Side-chain changes in a nanobody against a Haloferacales PC4-domain protein

The target was a transcriptional coactivator p15 (PC4) C-terminal domain-containing protein from Haloferacales.

Target sequence: MSWQEVRADGQITEWERSDGTATIRLRRRVDETFVVRLDRLYQSDEGRGYRRERFDSEDEALALVEEWREEYDVDDR

Starting nanobody, numbered sequentially along the chain: QVQLQESGGGLVQAGGSLRLSCAVSGIPASRLFIYWYRQAPGKQRELVAIITTQGNLYYADSAKGRFTISRDNTKNTVYLQMDNLKPEDTAVYYCNARRKGAEYWGQGTQVTVSS

Backbone model:
Amino acid sequence: MSWQEVRADGQITEWERSDGTATIRLRRRVDETFVVRLDRLYQSDEGRGYRRERFDSEDEALALVEEWREEYDVDDR
Amino acid sequence: QVQLQESGGGLVQAGGSLRLSCAVSGIPASRLFIYWYRQAPGKQRELVAIITTQGNLYYADSAKGRFTISRDNTKNTVYLQMDNLKPEDTAVYYCNARRKGAEYWGQGTQVTVSS
């Protein structure tokens, strides 16, 4: 499955998974740090996934976005 | 099992070039996110470059324009080409591989840049 970029406004870039139940958000903060946040909707308590990582480097944050797009794809390959 | 082995470090004069290698065994290198890090004495380890499973490349600001990461799938090896080297590039360079929450490190290779 794929992810679609649904927001890009210079401070926030957001991707939504094609089934509409997960998002990844990259935020550039005013101090030039970067936060990557994963939110998933679940049908059970054990599947709830909220993860958040902070980086001083945009490139590290972008690499994490790519890792999570692979790890949390809907077909789970 | 996945193993990484760095090579290619050495002593070089400022302005020179080196190519580091990260030989991967146990899995095709194309299935891994490969990171190059470096650590100078008394300093924190810092990112240098990343190649993803999709072949996307990312670089730290200190590396942009001088360093190039690449992958040769026939040799199962990831390279870091370092050009226009400066004394501040002196460090131990490590490759790091990540897949599905697992993380692997090589032993490191020393790069020393003299003025």
């Amino acid at each position: 499955m794929s992810w679609q970029e649904v927001r890009a406004d210079g401070q926030i870039t957001e991707w939504e998974r094609s089934d509409g139940t997960a998002t990844i958000r990259l935020r550039r903060r005013v101090d030039e740090t970067f936060v990557v946040r994963l939110d998933r909707l679940y049908q059970s308590d054990e599947g709830r996934g909220y993860r958040r990582e902070r980086f001083d480097s945009e490139d590290e944050a972008l690499a994490l976005v790519e890792e999570w797009r692979e790890e949390y794809d809907v077909d789970d390959r | 099992q996945v193993q990484l082995q760095e090579s290619g470090g050495g002593l070089v004069q400022a302005g020179g070039s080196l190519r580091l290698s990260c030989a991967v065994s146990g899995i095709p290198a194309s299935r891994l996110f490969i990171y190059w890090y470096r650590q100078a004495p008394g300093k924190q380890r810092e990112l240098v470059a990343i190649i993803t499973t999709q072949g996307n490349l990312y670089y730290a600001d200190s590396a942009k324009g001088r360093f190039t990461i690449s992958r040769d799938n026939t040799k199962n090896t990831v390279y870091l080409q370092m050009d226009n080297l400066k004394p501040e590039d002196t460090a131990v360079y490590y490759c790091n591989a990540r897949r599905k929450g697992a993380e692997y490190w090589g032993q490191g290779t020393q790069v020393t840049v003299s003025s």

All structures and binding effects here are predictions from modelled interfaces, and none was measured.

The first variant carried G101L in the nanobody's CDR3, and it was predicted to grip the target more loosely than the starting design. G101 had made no steady contact with the target, and with leucine there the complex could not be modelled with confidence. Lost contacts do not explain this, though the loop may need glycine's backbone freedom. The starting design remained the template, the best design so far on which each new change was made.

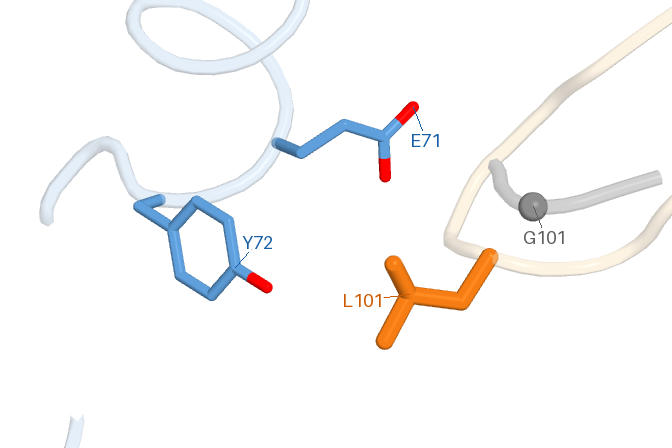
G101L near target E71 and Y72, with the old side chain in gray, the new one in orange and target residues in blue. Throughout, dashed lines are the polar contacts of just the one model drawn; the text follows the consensus of the predictions, so the two can differ.

Once F33L was introduced in CDR1, the predicted interaction strengthened greatly. The phenylalanine had rested against E66 and E67 of the target helix, whereas leucine sat against A63, L64 and E67, a more hydrophobic patch. Other contacts shifted too. The binder's Y35 traded its hydrogen bond to target E67 for one to the backbone of E60, and both Y35 and Y37 came to lie against E60. Binder Y58 lost its contact with target L62, and binder Y59 its backbone hydrogen bond to target D59. The smaller, branched side chain probably let the nanobody settle differently on the helix. This variant became the template.

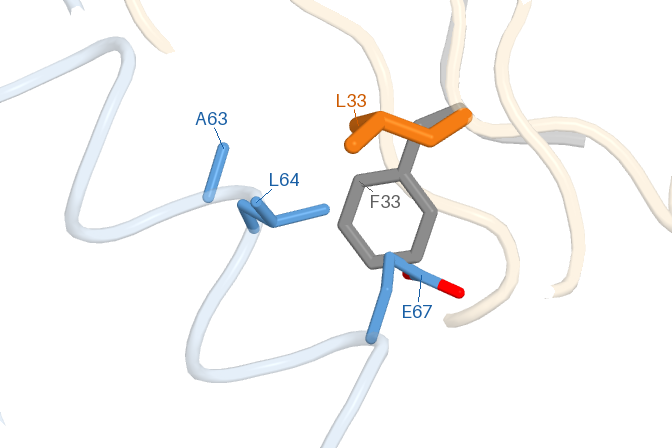
F33L with target A63, L64 and E67, the old binder laid onto the new pose.

The T52S variant, changed in CDR2, lost a great deal of predicted strength against the new template. Threonine had touched target A63 and E66 and hydrogen-bonded to E66, while serine only grazed E66 and E67. Both residues have a hydroxyl, so the missing methyl group seems to matter, perhaps by filling the space beside A63 and orienting the hydroxyl. T52 was retained.

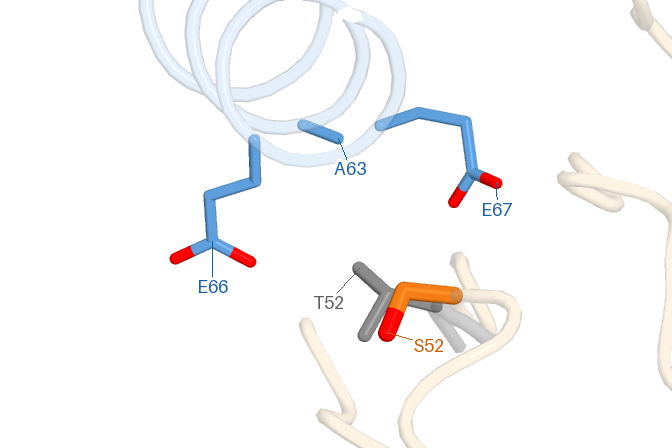
T52S with target A63, E66 and E67.

With K100D in CDR3, the binder was expected to hold the target far more loosely. Lysine had lain along target E71 and hydrogen-bonded to it through the backbone. Aspartate still touched E71, but the hydrogen bond was gone and two negative charges now sat close together. Repulsion was a likely contributor, and the change was dropped.

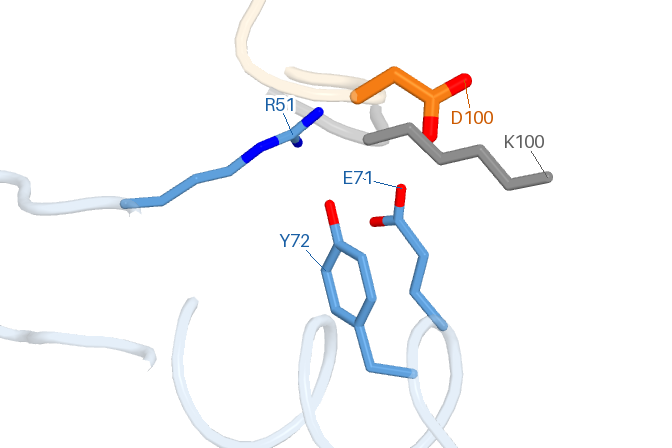
K100D with target R51, E71 and Y72.

After I34V in CDR1, the modelled interaction persisted essentially unaltered. Neither residue made steady contact with the target. This position usually points into a nanobody's core, where the loss of one carbon was apparently tolerated. The template kept its isoleucine.

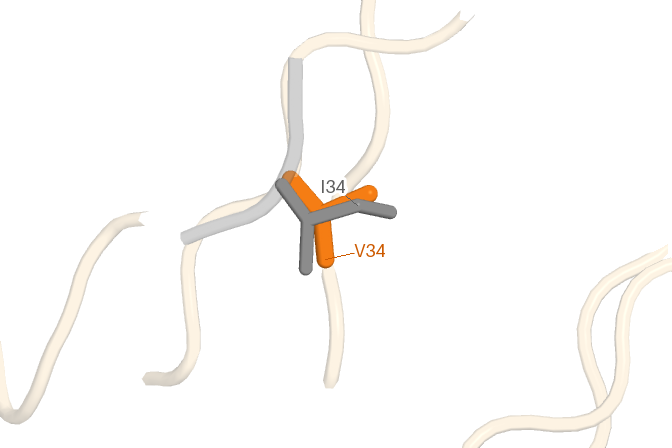
I34V, with no target residue close enough to be drawn.

The Y35R variant, also in CDR1, fell far below the template in predicted strength. Tyrosine had contacted target F55 and E60 and hydrogen-bonded to the E60 backbone; with arginine, no reliable binding arrangement emerged. A positive charge might seem suited to a neighbouring glutamate, but the site appeared to depend on a ring holding a hydroxyl in place. Y35 stayed.

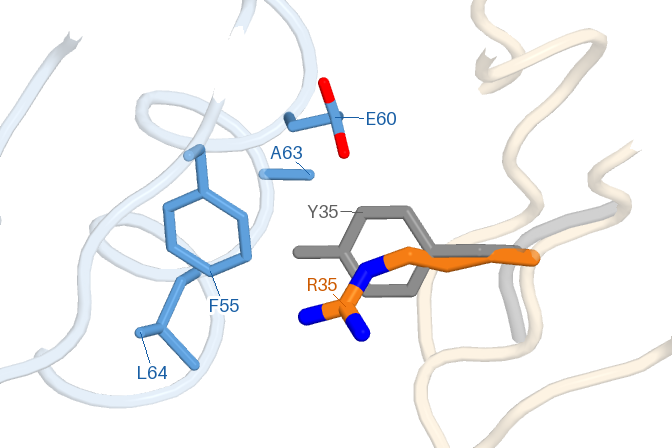
Y35R laid onto the earlier design's pose, with target F55, E60, A63 and L64.

Y35N, at the same position, was predicted to loosen the grip severely. Here too the binder's placement was uncertain. Asparagine can donate a hydrogen bond, but it is probably too short to reach the target's E60 backbone or to cover F55 as tyrosine had. It was not carried forward.

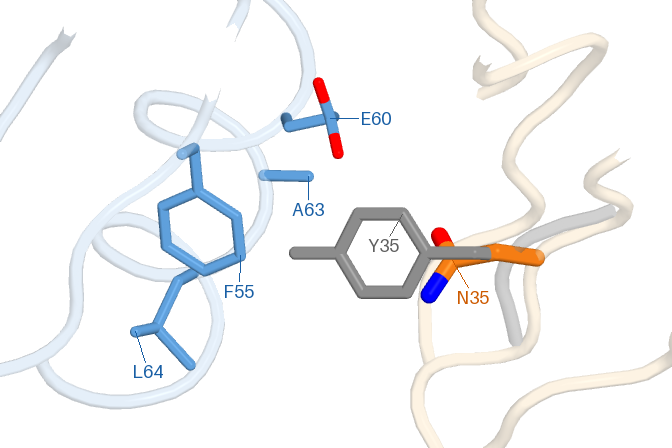
Y35N laid onto the earlier design's pose, with target F55, E60, A63 and L64.

Once R98N was introduced in CDR3, the computed interaction weakened sharply. Arginine had reached the target's strand residues beside the helix, forming a salt bridge with E53 and lying against F55. Asparagine has neither that length nor that charge, and the variant gave no dependable model of the complex. The template kept R98.

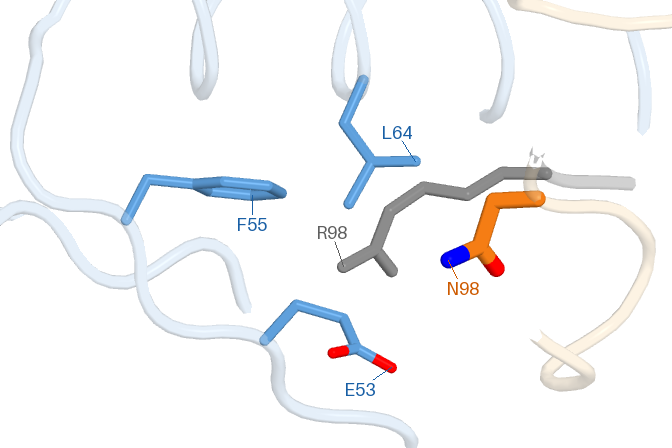
R98N laid onto the earlier design's pose, with target E53, F55 and L64.

The R98Y variant gave up much of the template's predicted strength. Tyrosine could in principle stack on target F55 and offer a hydroxyl to E53, but no convincing docked structure was obtained. A neutral hydrogen-bond donor was apparently a poor substitute for the salt bridge, and the change was set aside.

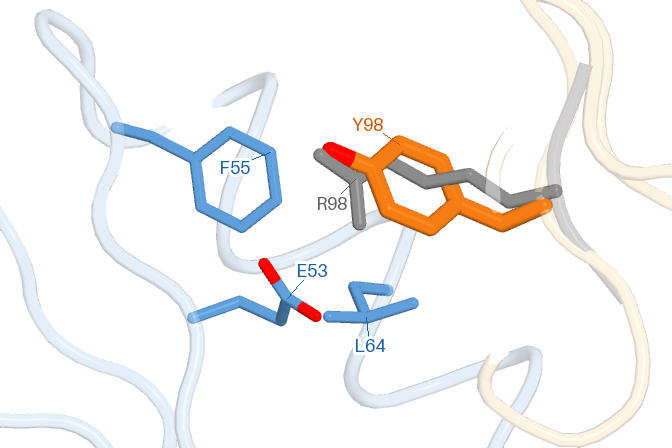
R98Y with target E53, F55 and L64.

With R98F, the binder was expected to grip much more loosely than the template. Phenylalanine offered a hydrophobic ring to target F55 and nothing to E53, and the binding geometry was again unresolved. Aromatic bulk alone did not seem to meet the needs of this site, so arginine remained.

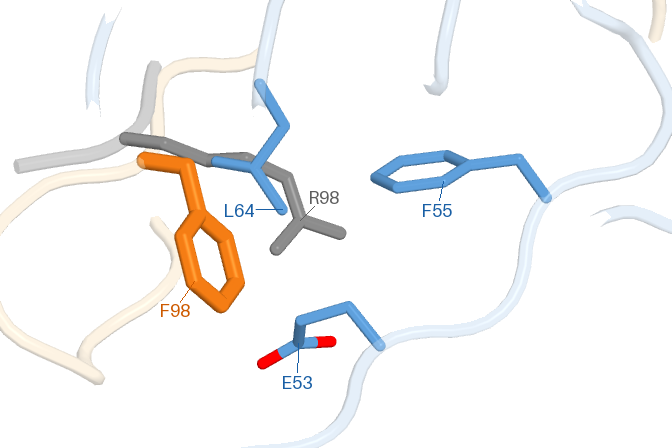
R98F laid onto the earlier design's pose, with target E53, F55 and L64.

Once Y58R was made in CDR2, the predicted interaction strengthened. Tyrosine had lain against target D59 and A63 and hydrogen-bonded to E66. Arginine gave up the A63 and E66 contacts, but ran alongside D59 and L62 and formed a salt bridge with D59. Pairing with that acidic residue near the start of the helix, while the aliphatic stem covered the leucine, plausibly outweighed the loss. The variant, carrying both F33L and Y58R, became the template.

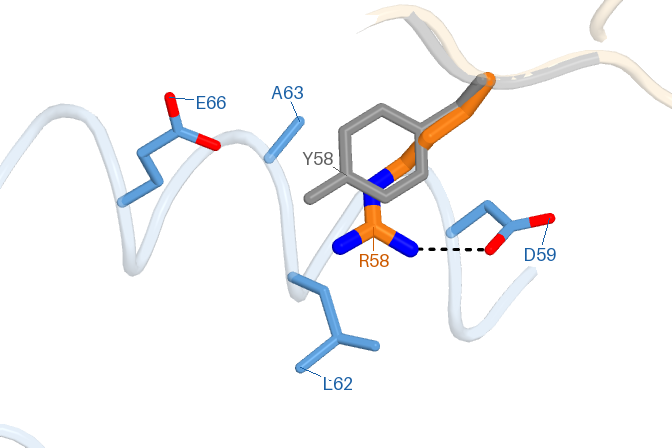
Y58R with target D59, L62, A63 and E66.

The Y59A variant, changed at the next CDR2 position, lost predicted strength against this template. Tyrosine and alanine alike only brushed target D59, and the differences lay elsewhere. The binder's T53 gained a backbone hydrogen bond to target E67, but T52 lost contact with target A63, and R58 with target L62. The tyrosine may therefore act indirectly, supporting the shape of CDR2. It was kept.

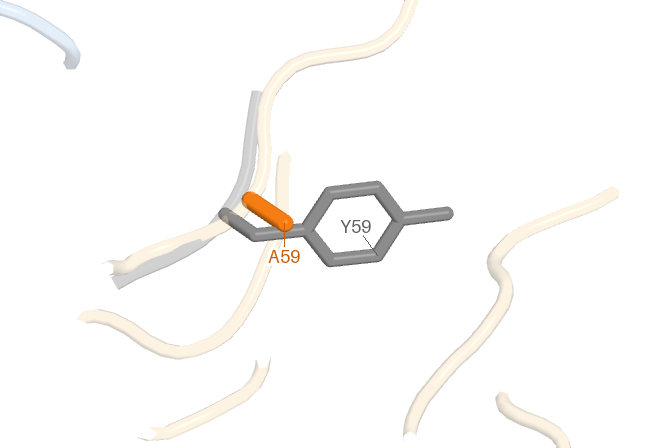
Y59A, with no target residue close enough to be drawn.

With L33Y in CDR1, the modelled hold on the target became far looser. Leucine had fitted against target A63, L64 and E67, whereas the tyrosine variant could not be placed with any certainty. Together with the original phenylalanine, this suggested that an aromatic ring is too large or too flat for that patch. L33 stayed.

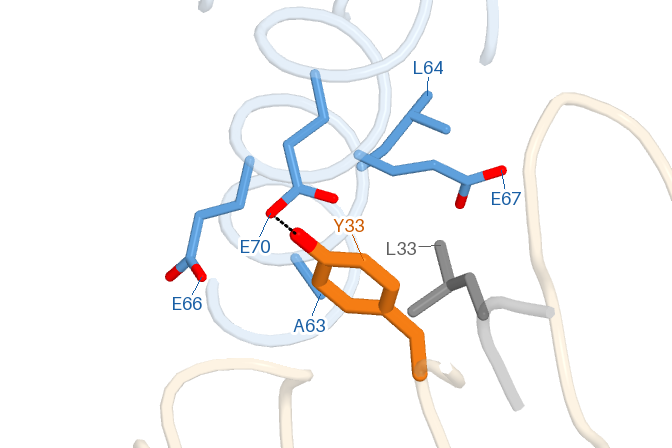
L33Y with target A63, L64, E66, E67 and E70.

When R98H was introduced in CDR3, the predicted interaction weakened greatly. Histidine touched target L64, but both the salt bridge to E53 and the contact with F55 disappeared. Being shorter and mostly uncharged at neutral pH, it probably shared the shortcoming of asparagine, tyrosine and phenylalanine: none supplied a positive charge at arginine's reach. The template was unchanged.

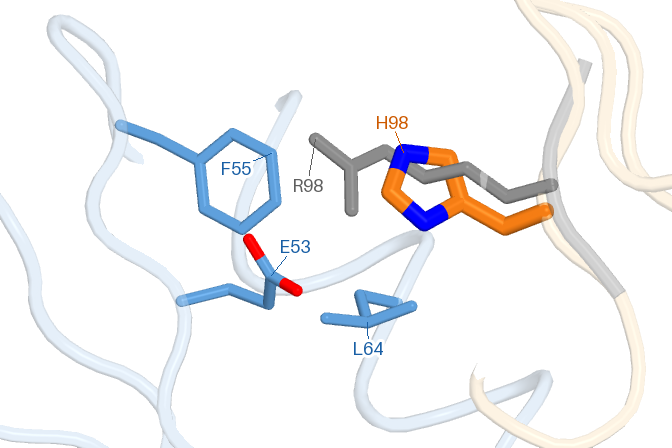
R98H with target E53, F55 and L64.

The T53H variant, in CDR2, came out below the template in predicted strength. Threonine had touched and hydrogen-bonded to target E67. Histidine did both, added a backbone hydrogen bond to E67 and reached E70, while binder I50 lost its contact with target E60. The local contacts do not explain the decline, although the larger ring may have eased the binder away from another part of the helix. T53 was retained.

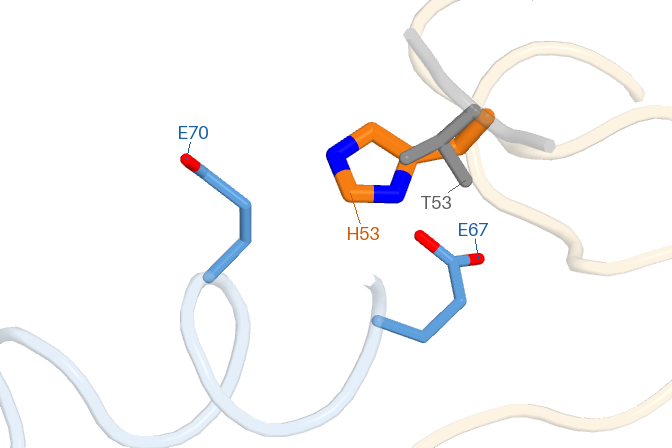
T53H with target E67 and E70.

With K100A in CDR3, the binder was expected to grip less tightly. Alanine preserved the backbone hydrogen bond to target E71 but lost lysine's side-chain contact with it. The penalty was smaller than for aspartate, consistent with lysine's length and positive charge being useful here and a negative charge doing additional harm. K100 remained.

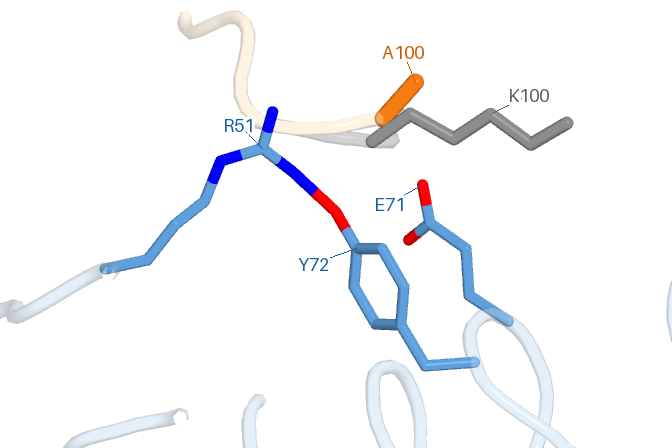
K100A with target R51, E71 and Y72.

After L33P in CDR1, the computed interaction weakened drastically. Leucine's contacts with target A63, L64 and E67 gave way to a complex too uncertain to interpret. Proline is hydrophobic, but it has little reach, constrains the backbone and lacks an amide hydrogen, so it may have disturbed the nanobody as well as leaving the patch uncovered. It was not adopted.

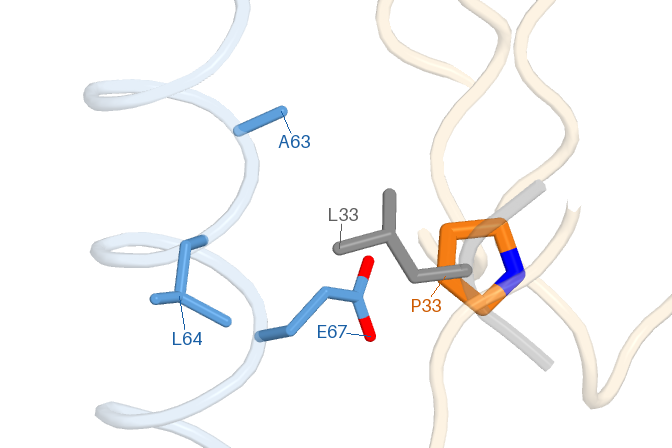
L33P with target A63, L64 and E67.

The Y35K variant, in CDR1, lost much of the template's predicted strength. In this template, tyrosine lay against target E60 and hydrogen-bonded to its backbone; lysine yielded no trustworthy binding mode. As with arginine and asparagine, a polar group without the rigid ring seemed unable to do that job, and Y35 was kept.

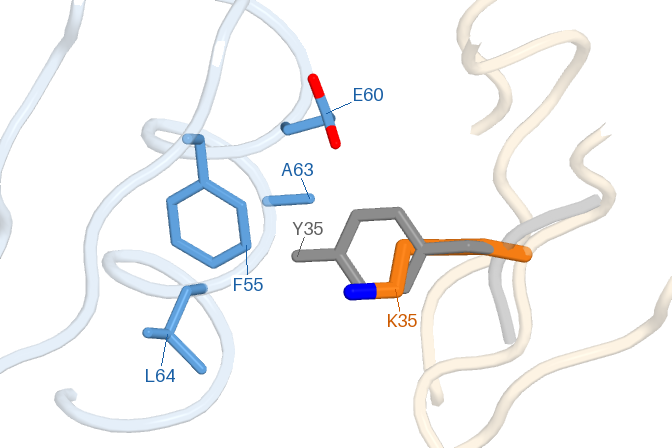
Y35K laid onto the earlier design's pose, with target F55, E60, A63 and L64.

The best design overall carried F33L and Y58R. It was predicted to bind far better than the starting nanobody, and its interface was modelled with moderate confidence.

Final sequence: QVQLQESGGGLVQAGGSLRLSCAVSGIPASRLLIYWYRQAPGKQRELVAIITTQGNLRYADSAKGRFTISRDNTKNTVYLQMDNLKPEDTAVYYCNARRKGAEYWGQGTQVTVSS

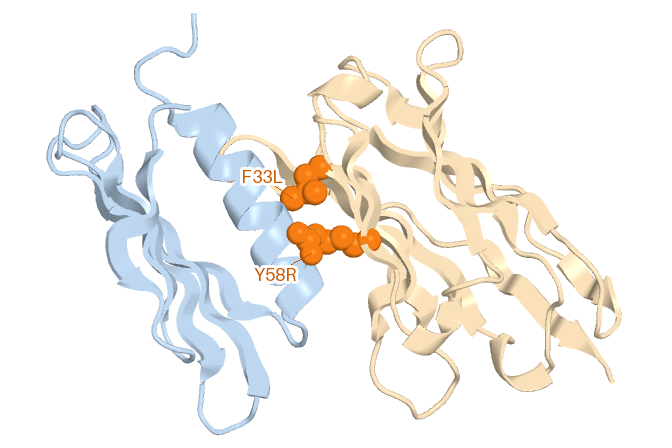
The whole final complex, with the target in pale blue, the binder in pale orange and the side chains that differ from the start as orange spheres.

For this target, the predictions favor a binder that covers the small hydrophobic patch on the acidic helix from D59 to E71 and places positive charges around its edges. At binder position 33 they favor leucine against target A63 and L64, over aromatic rings or proline. Position 35 is best served by tyrosine, hydrogen-bonded to the target's E60 backbone, with binder Y37, L47 and I50 also gathered around E60. Threonines suit positions 52 and 53, bonding to target E66 and E67, with neither serine at 52 nor histidine at 53 doing as well. The favored charges are arginine at 58 for target D59, arginine at 98 for target E53 and the neighbouring F55, and lysine at 100 beside target E71.

The predictions argue against putting an acid next to target E71, replacing binder R98 with a neutral residue, or trading the Y35 ring for a basic or short polar side chain simply because the target is acidic. They also favor leaving binder G101 and Y59 in place, although those residues made little or no direct contact.